Designing a minibinder against a SpoU-type RNA methyltransferase

The target is a tRNA/rRNA methyltransferase SpoU type domain-containing protein from Lentisphaerota, possibly just one domain of it. Its site combines helices and neighboring loops, and the binder, 64 residues long, meets it with two helices.

Target sequence: MQEGDRTTPVSSAVLPVVVVLDSLRSAFNVGNIFRLAEATRVERIVTCGCTATPPHPKLAKTARGCDASVPCRHVDTAAVALDELHQQGYAVYGVETAATAEVIWKAAWRLPAAIVFGNEALGISHEALARCDGFVRLPCFGTKNSINVGNCAAVVLYQVLGQWLAGREV

Starting binder: MREEQKEEILMAVKGLENVIKIAEKLGDKDGVKDAKEILEILKEILKERFGLSEEEIEEMVKEL

Backbone model:
């Protein structure tokens, strides 16, 4: 049972982050990301391409009701979504494995931010990559264990939350 | 493997420990589990590729 009723209230302020899901294959992974977005109080999720979007039975199995509480909108392509977010003043970051991406622990997030997660096999679409203002990566130097996008999203979202909370305390 | 890569992974271990603390304070047990899975992968890399013991990892992370 994963009720989580012991959560200590944090500020009612919303983390100024929009999560963009570019053609994720697994509705299971999408559901986990909805749960993470609720836990970190992300503004909303934008699903793009083939990404499972609420209402969706497989997504609901891992979302634990967060698919009803986190605002979500579907947009046909990530490129369109990112153009809209730029016009609204969001800095756009792609989560990518390229060596030229900034390691997540050194990232200084410009907020408000849109954070793009890509297809589990193919990564972020070419047109979405062209629209990213910056890239962050988790360090991954081994080949034995794969990191799924749900686990990656947890690290990324809690890291940006940590930066945002630290800035509010200074 | 370069010393720079070892240092980058050690920084990641320190960063993940902080992420886990934040998730624990919020009571997000699934977020803690997710972050711990990545932490374990990084520690395995340090042990297998760089020959560090668990104790050496803890000491080096404390120095960061």
């Amino acid at each position: 049972m994963q009720e989580g009723d012991r959560t200590t209230p944090v500020s009612s302020a919303v983390l100024p982050v929009v999560v963009v899901l570019d053609s994720l294959r697994s509705a299971f992974n999408v559901g986990n990301i909805f749960r993470l977005a609720e836990a970190t109080r992300v503004e909303r999720i934008v699903t793009c391409g083939c990404t499972a979007t609420p209402p969706h039975p497989k997504l609901a199995k891992t979302a634990r009701g967060c698919d009803a509480s986190v605002p979500c909108r579907h947009v046909d392509t990530a490129a369109v979504a990112l153009d809209e977010l730029h016009q609204q003043g969001y800095a756009v970051y792609g989560v990518e494995t390229a060596a030229t991406a900034e390691v997540i622990w050194k990232a200084a997030w410009r907020l408000p931010a849109a954070i793009v997660f890509g297809n589990e096999a193919l990564g972020i679409s070419h047109e979405a990559l062209a629209r990213c203002d910056g890239f962050v990566r988790l360090p991954c130097f081994g080949t034995k264990n794969s990191i799924n996008v749900g686990n990656c999203a947890a690290v990324v979202l809690y890291q940006v939350l940590g930066q945002w909370l630290a800035g509010r305390e200074v | 493997m370069r010393e720079e890569q070892k240092e980058e992974i050690l920084m990641a271990v320190k960063g993940l420990e902080n992420v886990i603390k934040i998730a624990e304070k919020l009571g997000d047990k699934d977020g803690v589990k997710d972050a711990k899975e990545i932490l374990e992968i990084l520690k395995e890399i340090l042990k297998e590729r760089f020959g560090l013991s668990e104790e050496e990892i803890e000491e080096m992370v404390k120095e960061l």

At the outset, the binder's first helix runs past the target's F141, P139, W105 and Y158, while its second lies against the target's R35, N151, I147 and N145. All structures and binding effects here are computed rather than measured, however believable they seem.

1. Problem: What does swapping A to S at position 12, in the binder's first helix, do? Solution: The candidate is predicted to bind far more tightly and becomes the current lead. Alanine rests against the target's W105 and P139. Serine gives up P139 but stays against W105 and hydrogen-bonds to it, which probably explains the gain.

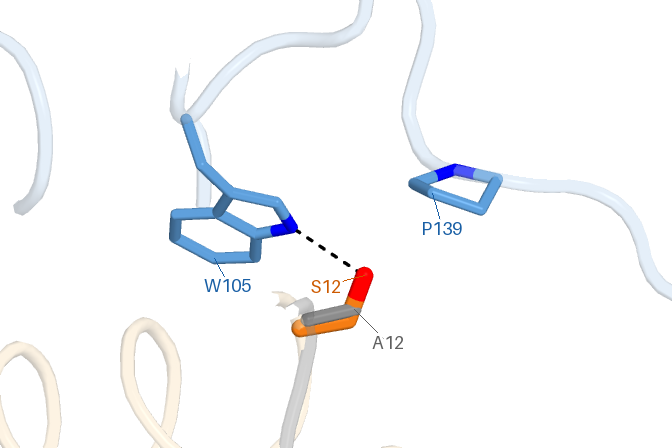
A to S at position 12, with the old side chain in gray, the new in orange, and target W105 and P139 in blue. Only one of the repeated predictions is pictured each time, with dashes for its possible hydrogen bonds; the description keeps to bonds found in a majority of the models.

2. Problem: How does L to K at position 16, a turn further along, fare? Solution: Predicted binding is much weaker, so leucine stays. It nestles against the target's W105 and V155, whereas the lysine candidate cannot be placed reliably. Burying a charge on this hydrophobic patch is the likely cost.

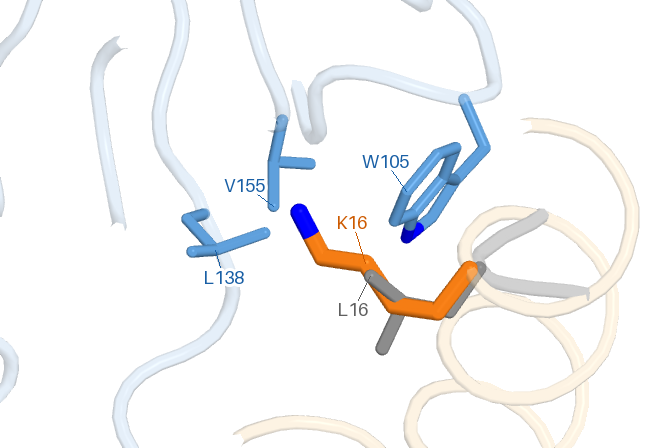
L to K at position 16, overlaid on the earlier pose near target W105, L138 and V155.

3. Problem: What follows from E to G at position 8 with D to Q at position 34? Solution: This candidate is expected to bind far more weakly and is dropped. In the current lead, E8 on the first helix and D34 on the second form salt bridges with the target's R137 and R35, respectively. The candidate has no trustworthy bound structure. Both charges disappear, and glycine may loosen the helix, but the effects cannot be separated here.

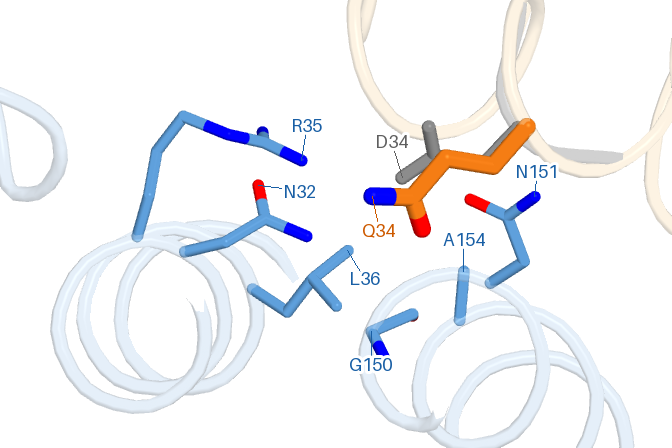
D to Q at position 34, overlaid on the earlier pose near target R35, N151 and A154.

4. Problem: What about I to L at position 22 with D to A at position 34? Solution: The pair is predicted to tighten binding, and both swaps join the current lead. Isoleucine touches only the target's Y158, while leucine also reaches L161 and L165. Alanine keeps the target's N151 but loses A154 and the R35 salt bridge. Elsewhere, binder I38 gains target V155, while binder V19 and D30 lose packing against target Q159 and R35, respectively. Broader hydrophobic contact may outweigh the losses, though neither swap is tested alone.

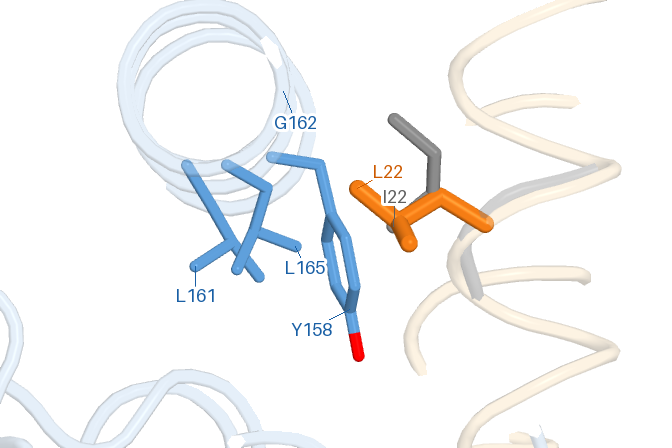
I to L at position 22, beside target Y158, L161 and L165.

5. Problem: How do S to A at position 12 and V to S at position 19 play out together? Solution: Modelled binding becomes far weaker, and neither is kept. The current lead's S12 hydrogen-bonds to target W105, and its V19 sits against target W105 and Y158. No dependable pose emerges after the swaps. Undoing the first candidate's gain probably hurts, and a polar residue among these rings may add to the damage.

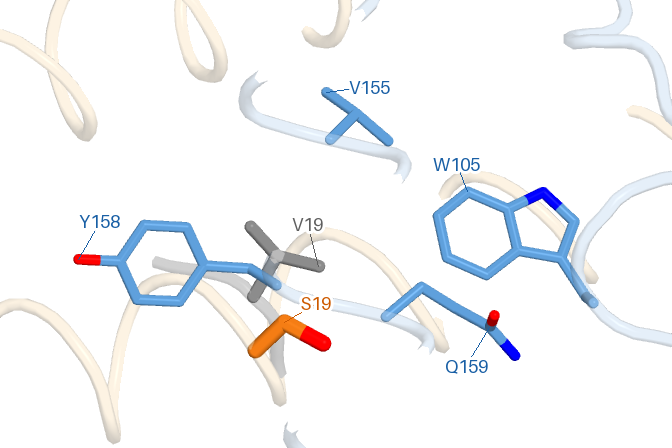
V to S at position 19, overlaid on the earlier pose near target W105 and Y158.

6. Problem: What comes of I to M at position 41, in the second helix? Solution: Predicted affinity hardly moves, and the current lead stands. Isoleucine grazes the target's T143, while methionine leans on its N145. Trading hydrophobic side chains beside this polar loop seems to offer little.

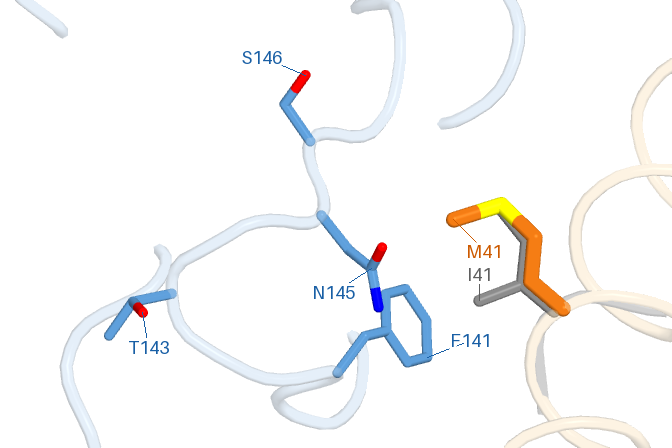
I to M at position 41, beside target T143 and N145.

7. Problem: And R to N at position 49, further along that helix? Solution: The candidate is predicted to bind about as well and is not adopted. Arginine only brushes the target's F141 and G142, and asparagine makes no lasting contact, so there is apparently little to lose.

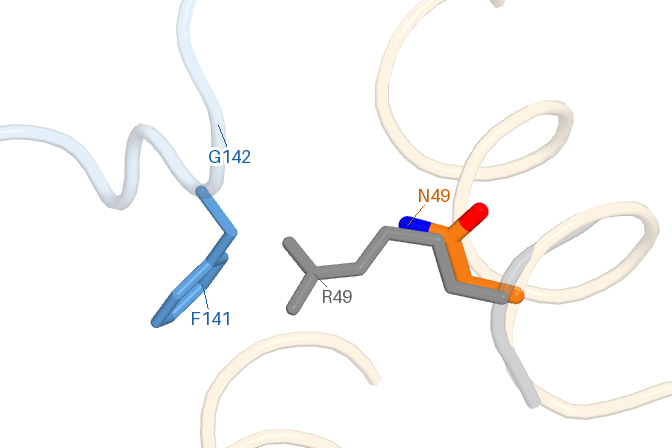
R to N at position 49, beside target F141 and G142.

8. Problem: What happens with G to F at position 15, in the first helix? Solution: Weaker binding is predicted, so glycine remains. Glycine scarcely meets the target's W105, while phenylalanine contacts its I104, W105, V155 and Q159. However, binder S12 and L16 lose their packing against W105, and binder M11 loses target K106. The rigid ring seems to win its contacts at its neighbors' expense.

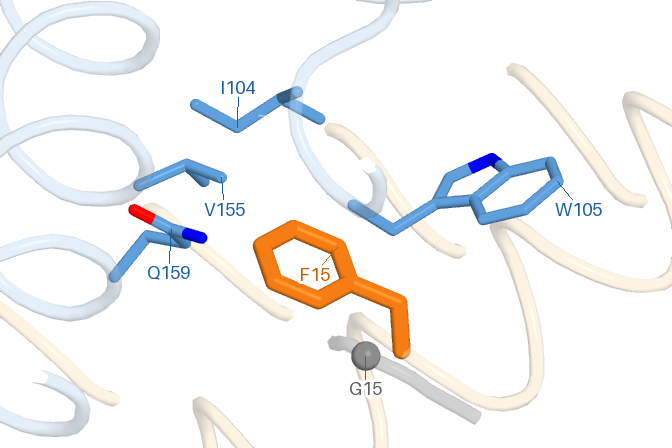
G to F at position 15, beside target I104, W105, V155 and Q159.

9. Problem: What does L to Y at position 42, in the second helix, bring? Solution: This candidate is predicted to bind more tightly and takes over as the current lead. Leucine hardly reaches the target's P139 and C140. Tyrosine settles against P139 and hydrogen-bonds to its backbone, while binder I41 and I45 gain contact with target N145. Longer reach and a hydroxyl group plausibly suit this loop's exposed backbone.

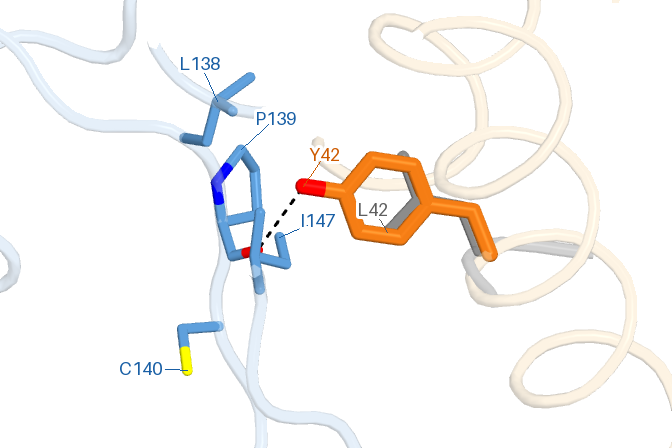
L to Y at position 42, beside target P139, C140 and I147.

10. Problem: How does E to A at position 8 fare? Solution: Computed binding is far weaker, and glutamate is retained. Its salt bridge to the target's R137 vanishes, alanine finds no steady partner, and binder L26 loses target Y158. The charge pair appears to be an important anchor, which also fits the third candidate.

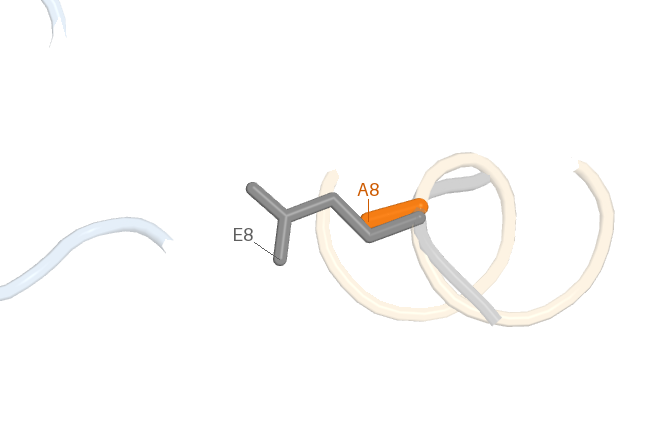
E to A at position 8, with the old binder overlaid on the new pose and no target residue close enough to draw.

11. Problem: What results from A to V at position 23 with I to A at position 38? Solution: The candidate is predicted to bind more weakly and is set aside. Valine, like alanine, touches the target's Y158, but binder V19 loses that ring. Binder I38 fits against target I147, N151 and V155, whereas alanine merely skims I147 and V155. Despite new contacts with the target's loops, a cavity at 38 or crowding at 23 could be responsible.

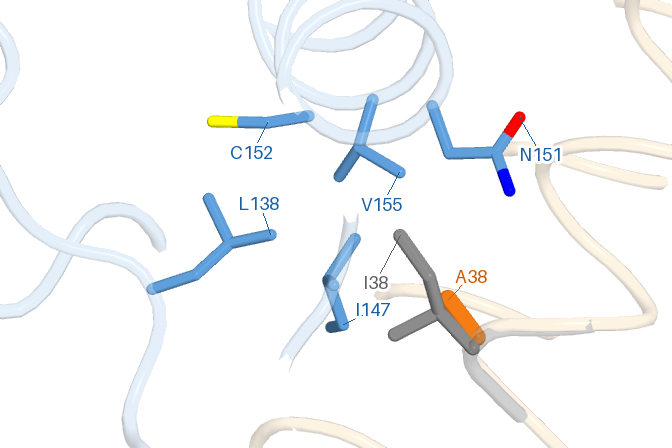
I to A at position 38, beside target I147, N151 and V155.

12. Problem: What about Q to F at position 5, early in the first helix? Solution: Expected binding is essentially unchanged, so glutamine stays. Both residues touch the target's F141, and phenylalanine adds C140. Binder I9 shifts from F141 to target P139, and binder R49 gains F141 as I45 loses it, suggesting an even trade.

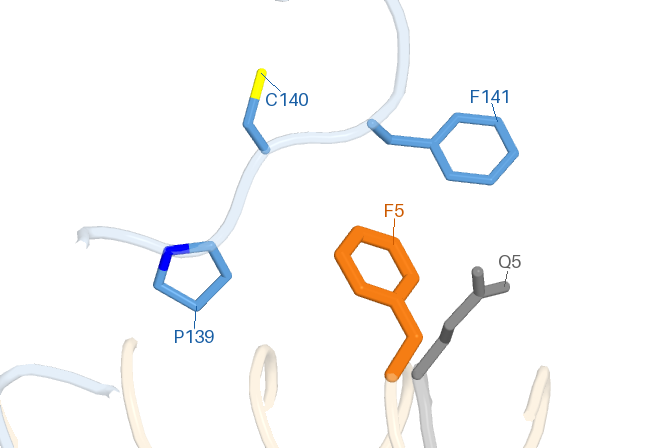
Q to F at position 5, beside target P139, C140 and F141.

13. Problem: What does M to I at position 11, in the same helix, do? Solution: The prediction is for similar binding, and the current lead holds. Methionine spans the target's W105 and K106, while isoleucine keeps only W105. The K106 contact seems dispensable.

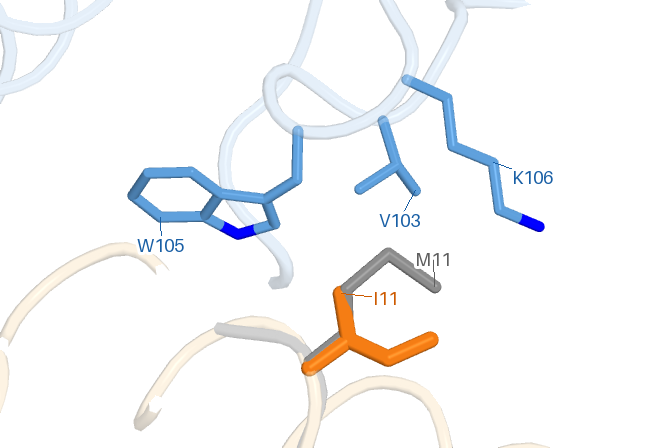
M to I at position 11, beside target V103, W105 and K106.

14. Problem: How do G to S at position 15 and G to K at position 31 fare together? Solution: They are predicted to weaken binding greatly and are discarded. Binder G15 lightly touches target W105, and G31, in the second helix, just reaches target L36 and Y158. The candidate's placement is uncertain. Lysine may lack room against the target's helices, but neither swap is isolated.

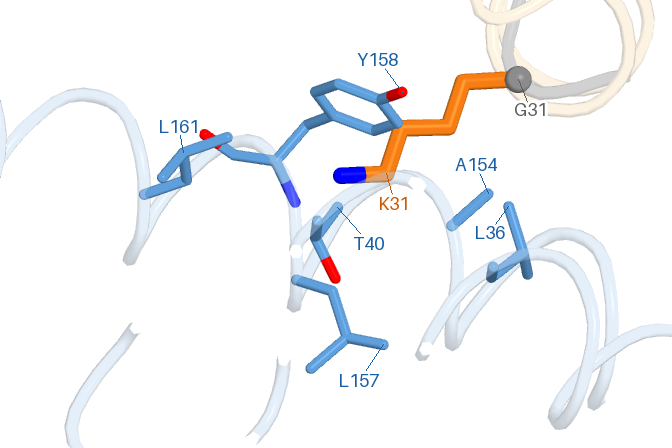
G to K at position 31, overlaid on the earlier pose near target L36, A154 and Y158.

15. Problem: What follows from S to T at position 12 with A to K at position 23? Solution: Much weaker binding is expected, and neither swap is carried forward. The current lead's S12 bonds to target W105 and its A23 abuts target Y158, while the candidate yields no reliable complex. Threonine's extra methyl, lysine's long charged chain, or both may disturb these close fits.

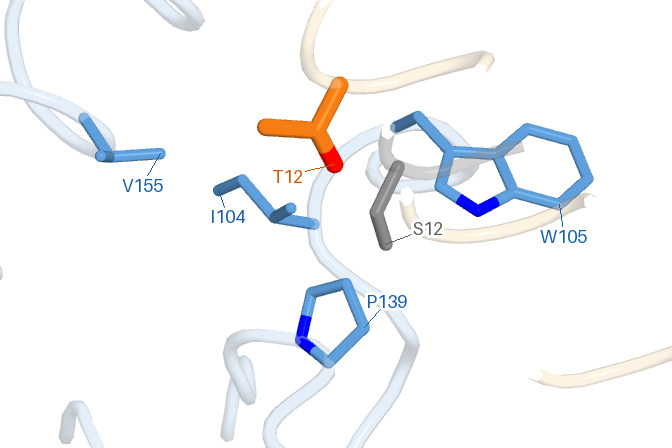
S to T at position 12, overlaid on the earlier pose near target W105 and P139.

16. Problem: What comes of G to Q at position 15? Solution: Predicted binding stays about level, and glycine is kept. Glutamine lies against the target's W105, which glycine only grazes. Binder M11 loses target K106, and binder E8 gains target P139. A flexible chain apparently fits where phenylalanine's ring is disruptive.

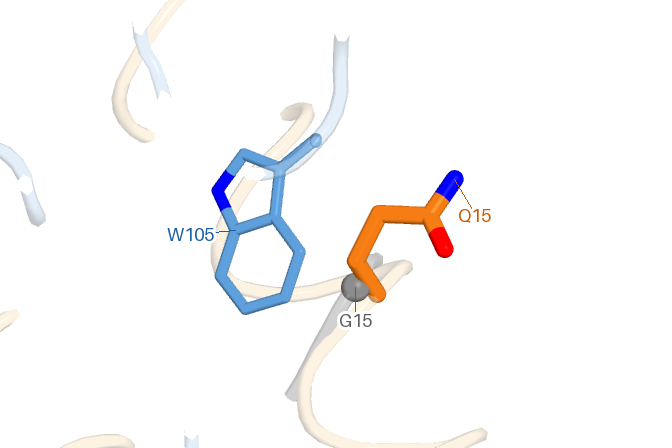
G to Q at position 15, beside target W105.

17. Problem: What happens with A to Y at position 23, late in the first helix? Solution: The candidate is predicted to bind far more weakly, so alanine remains. Either residue contacts the target's Y158, but with tyrosine, binder D28 loses target A39 and binder I41 loses target N145. The added bulk may push the binder out of position.

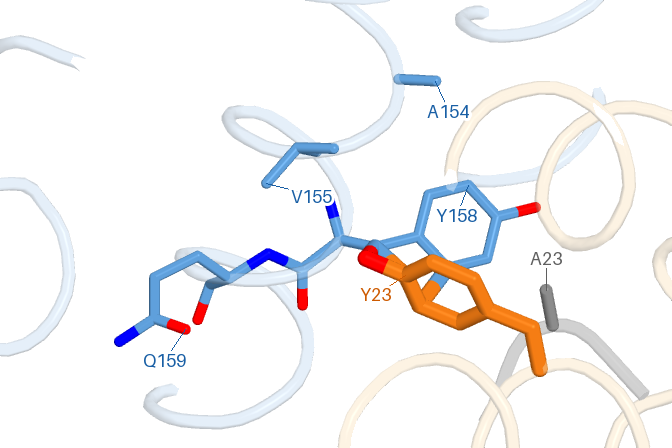
A to Y at position 23, beside target A154, V155, Y158 and Q159.

The best design overall is the ninth candidate, predicted to bind far more tightly than the start. It carries A to S at position 12, I to L at position 22, D to A at position 34 and L to Y at position 42, and its interface is modelled with confidence.

Final binder: MREEQKEEILMSVKGLENVIKLAEKLGDKDGVKAAKEILEIYKEILKERFGLSEEEIEEMVKEL

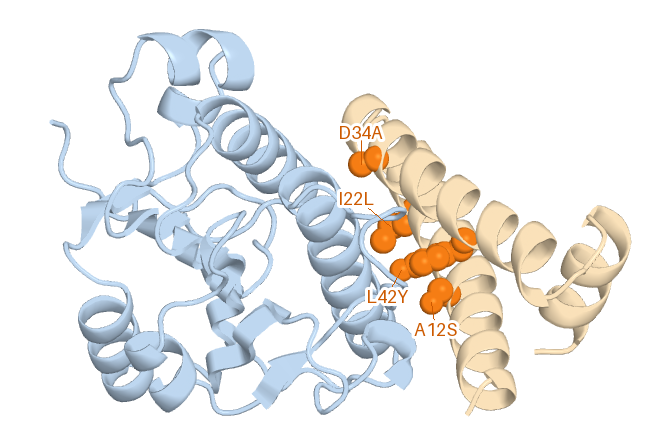
The whole final complex, with the target pale blue, the binder pale orange and side chains that differ from the start as orange spheres.

The predictions favor three polar anchors on the binder: glutamate at 8 for the target's R137, serine at 12 for its W105, and tyrosine at 42 for its P139 backbone. Around them, they favor hydrophobic side chains at binder positions 16, 19, 22 and 38, covering the target's W105, I147, V155, Y158, L161 and L165, though the evidence for 19, 22 and 38 comes from paired swaps. Binder position 34 can do without its acid, at least alongside L22. The binder's D28, D30 and E37 make modelled polar contacts with the target's Y158, R35 and N151, respectively, but are untested, while the swaps tried at binder positions 5, 11, 41 and 49 matter little.

The predictions argue against removing the binder's acid at 8, putting a positive charge at 16, or placing an aromatic ring at 15 or 23. More tentatively, they favor keeping positions 23 and 31 small, where the binder lies close to the target's Y158.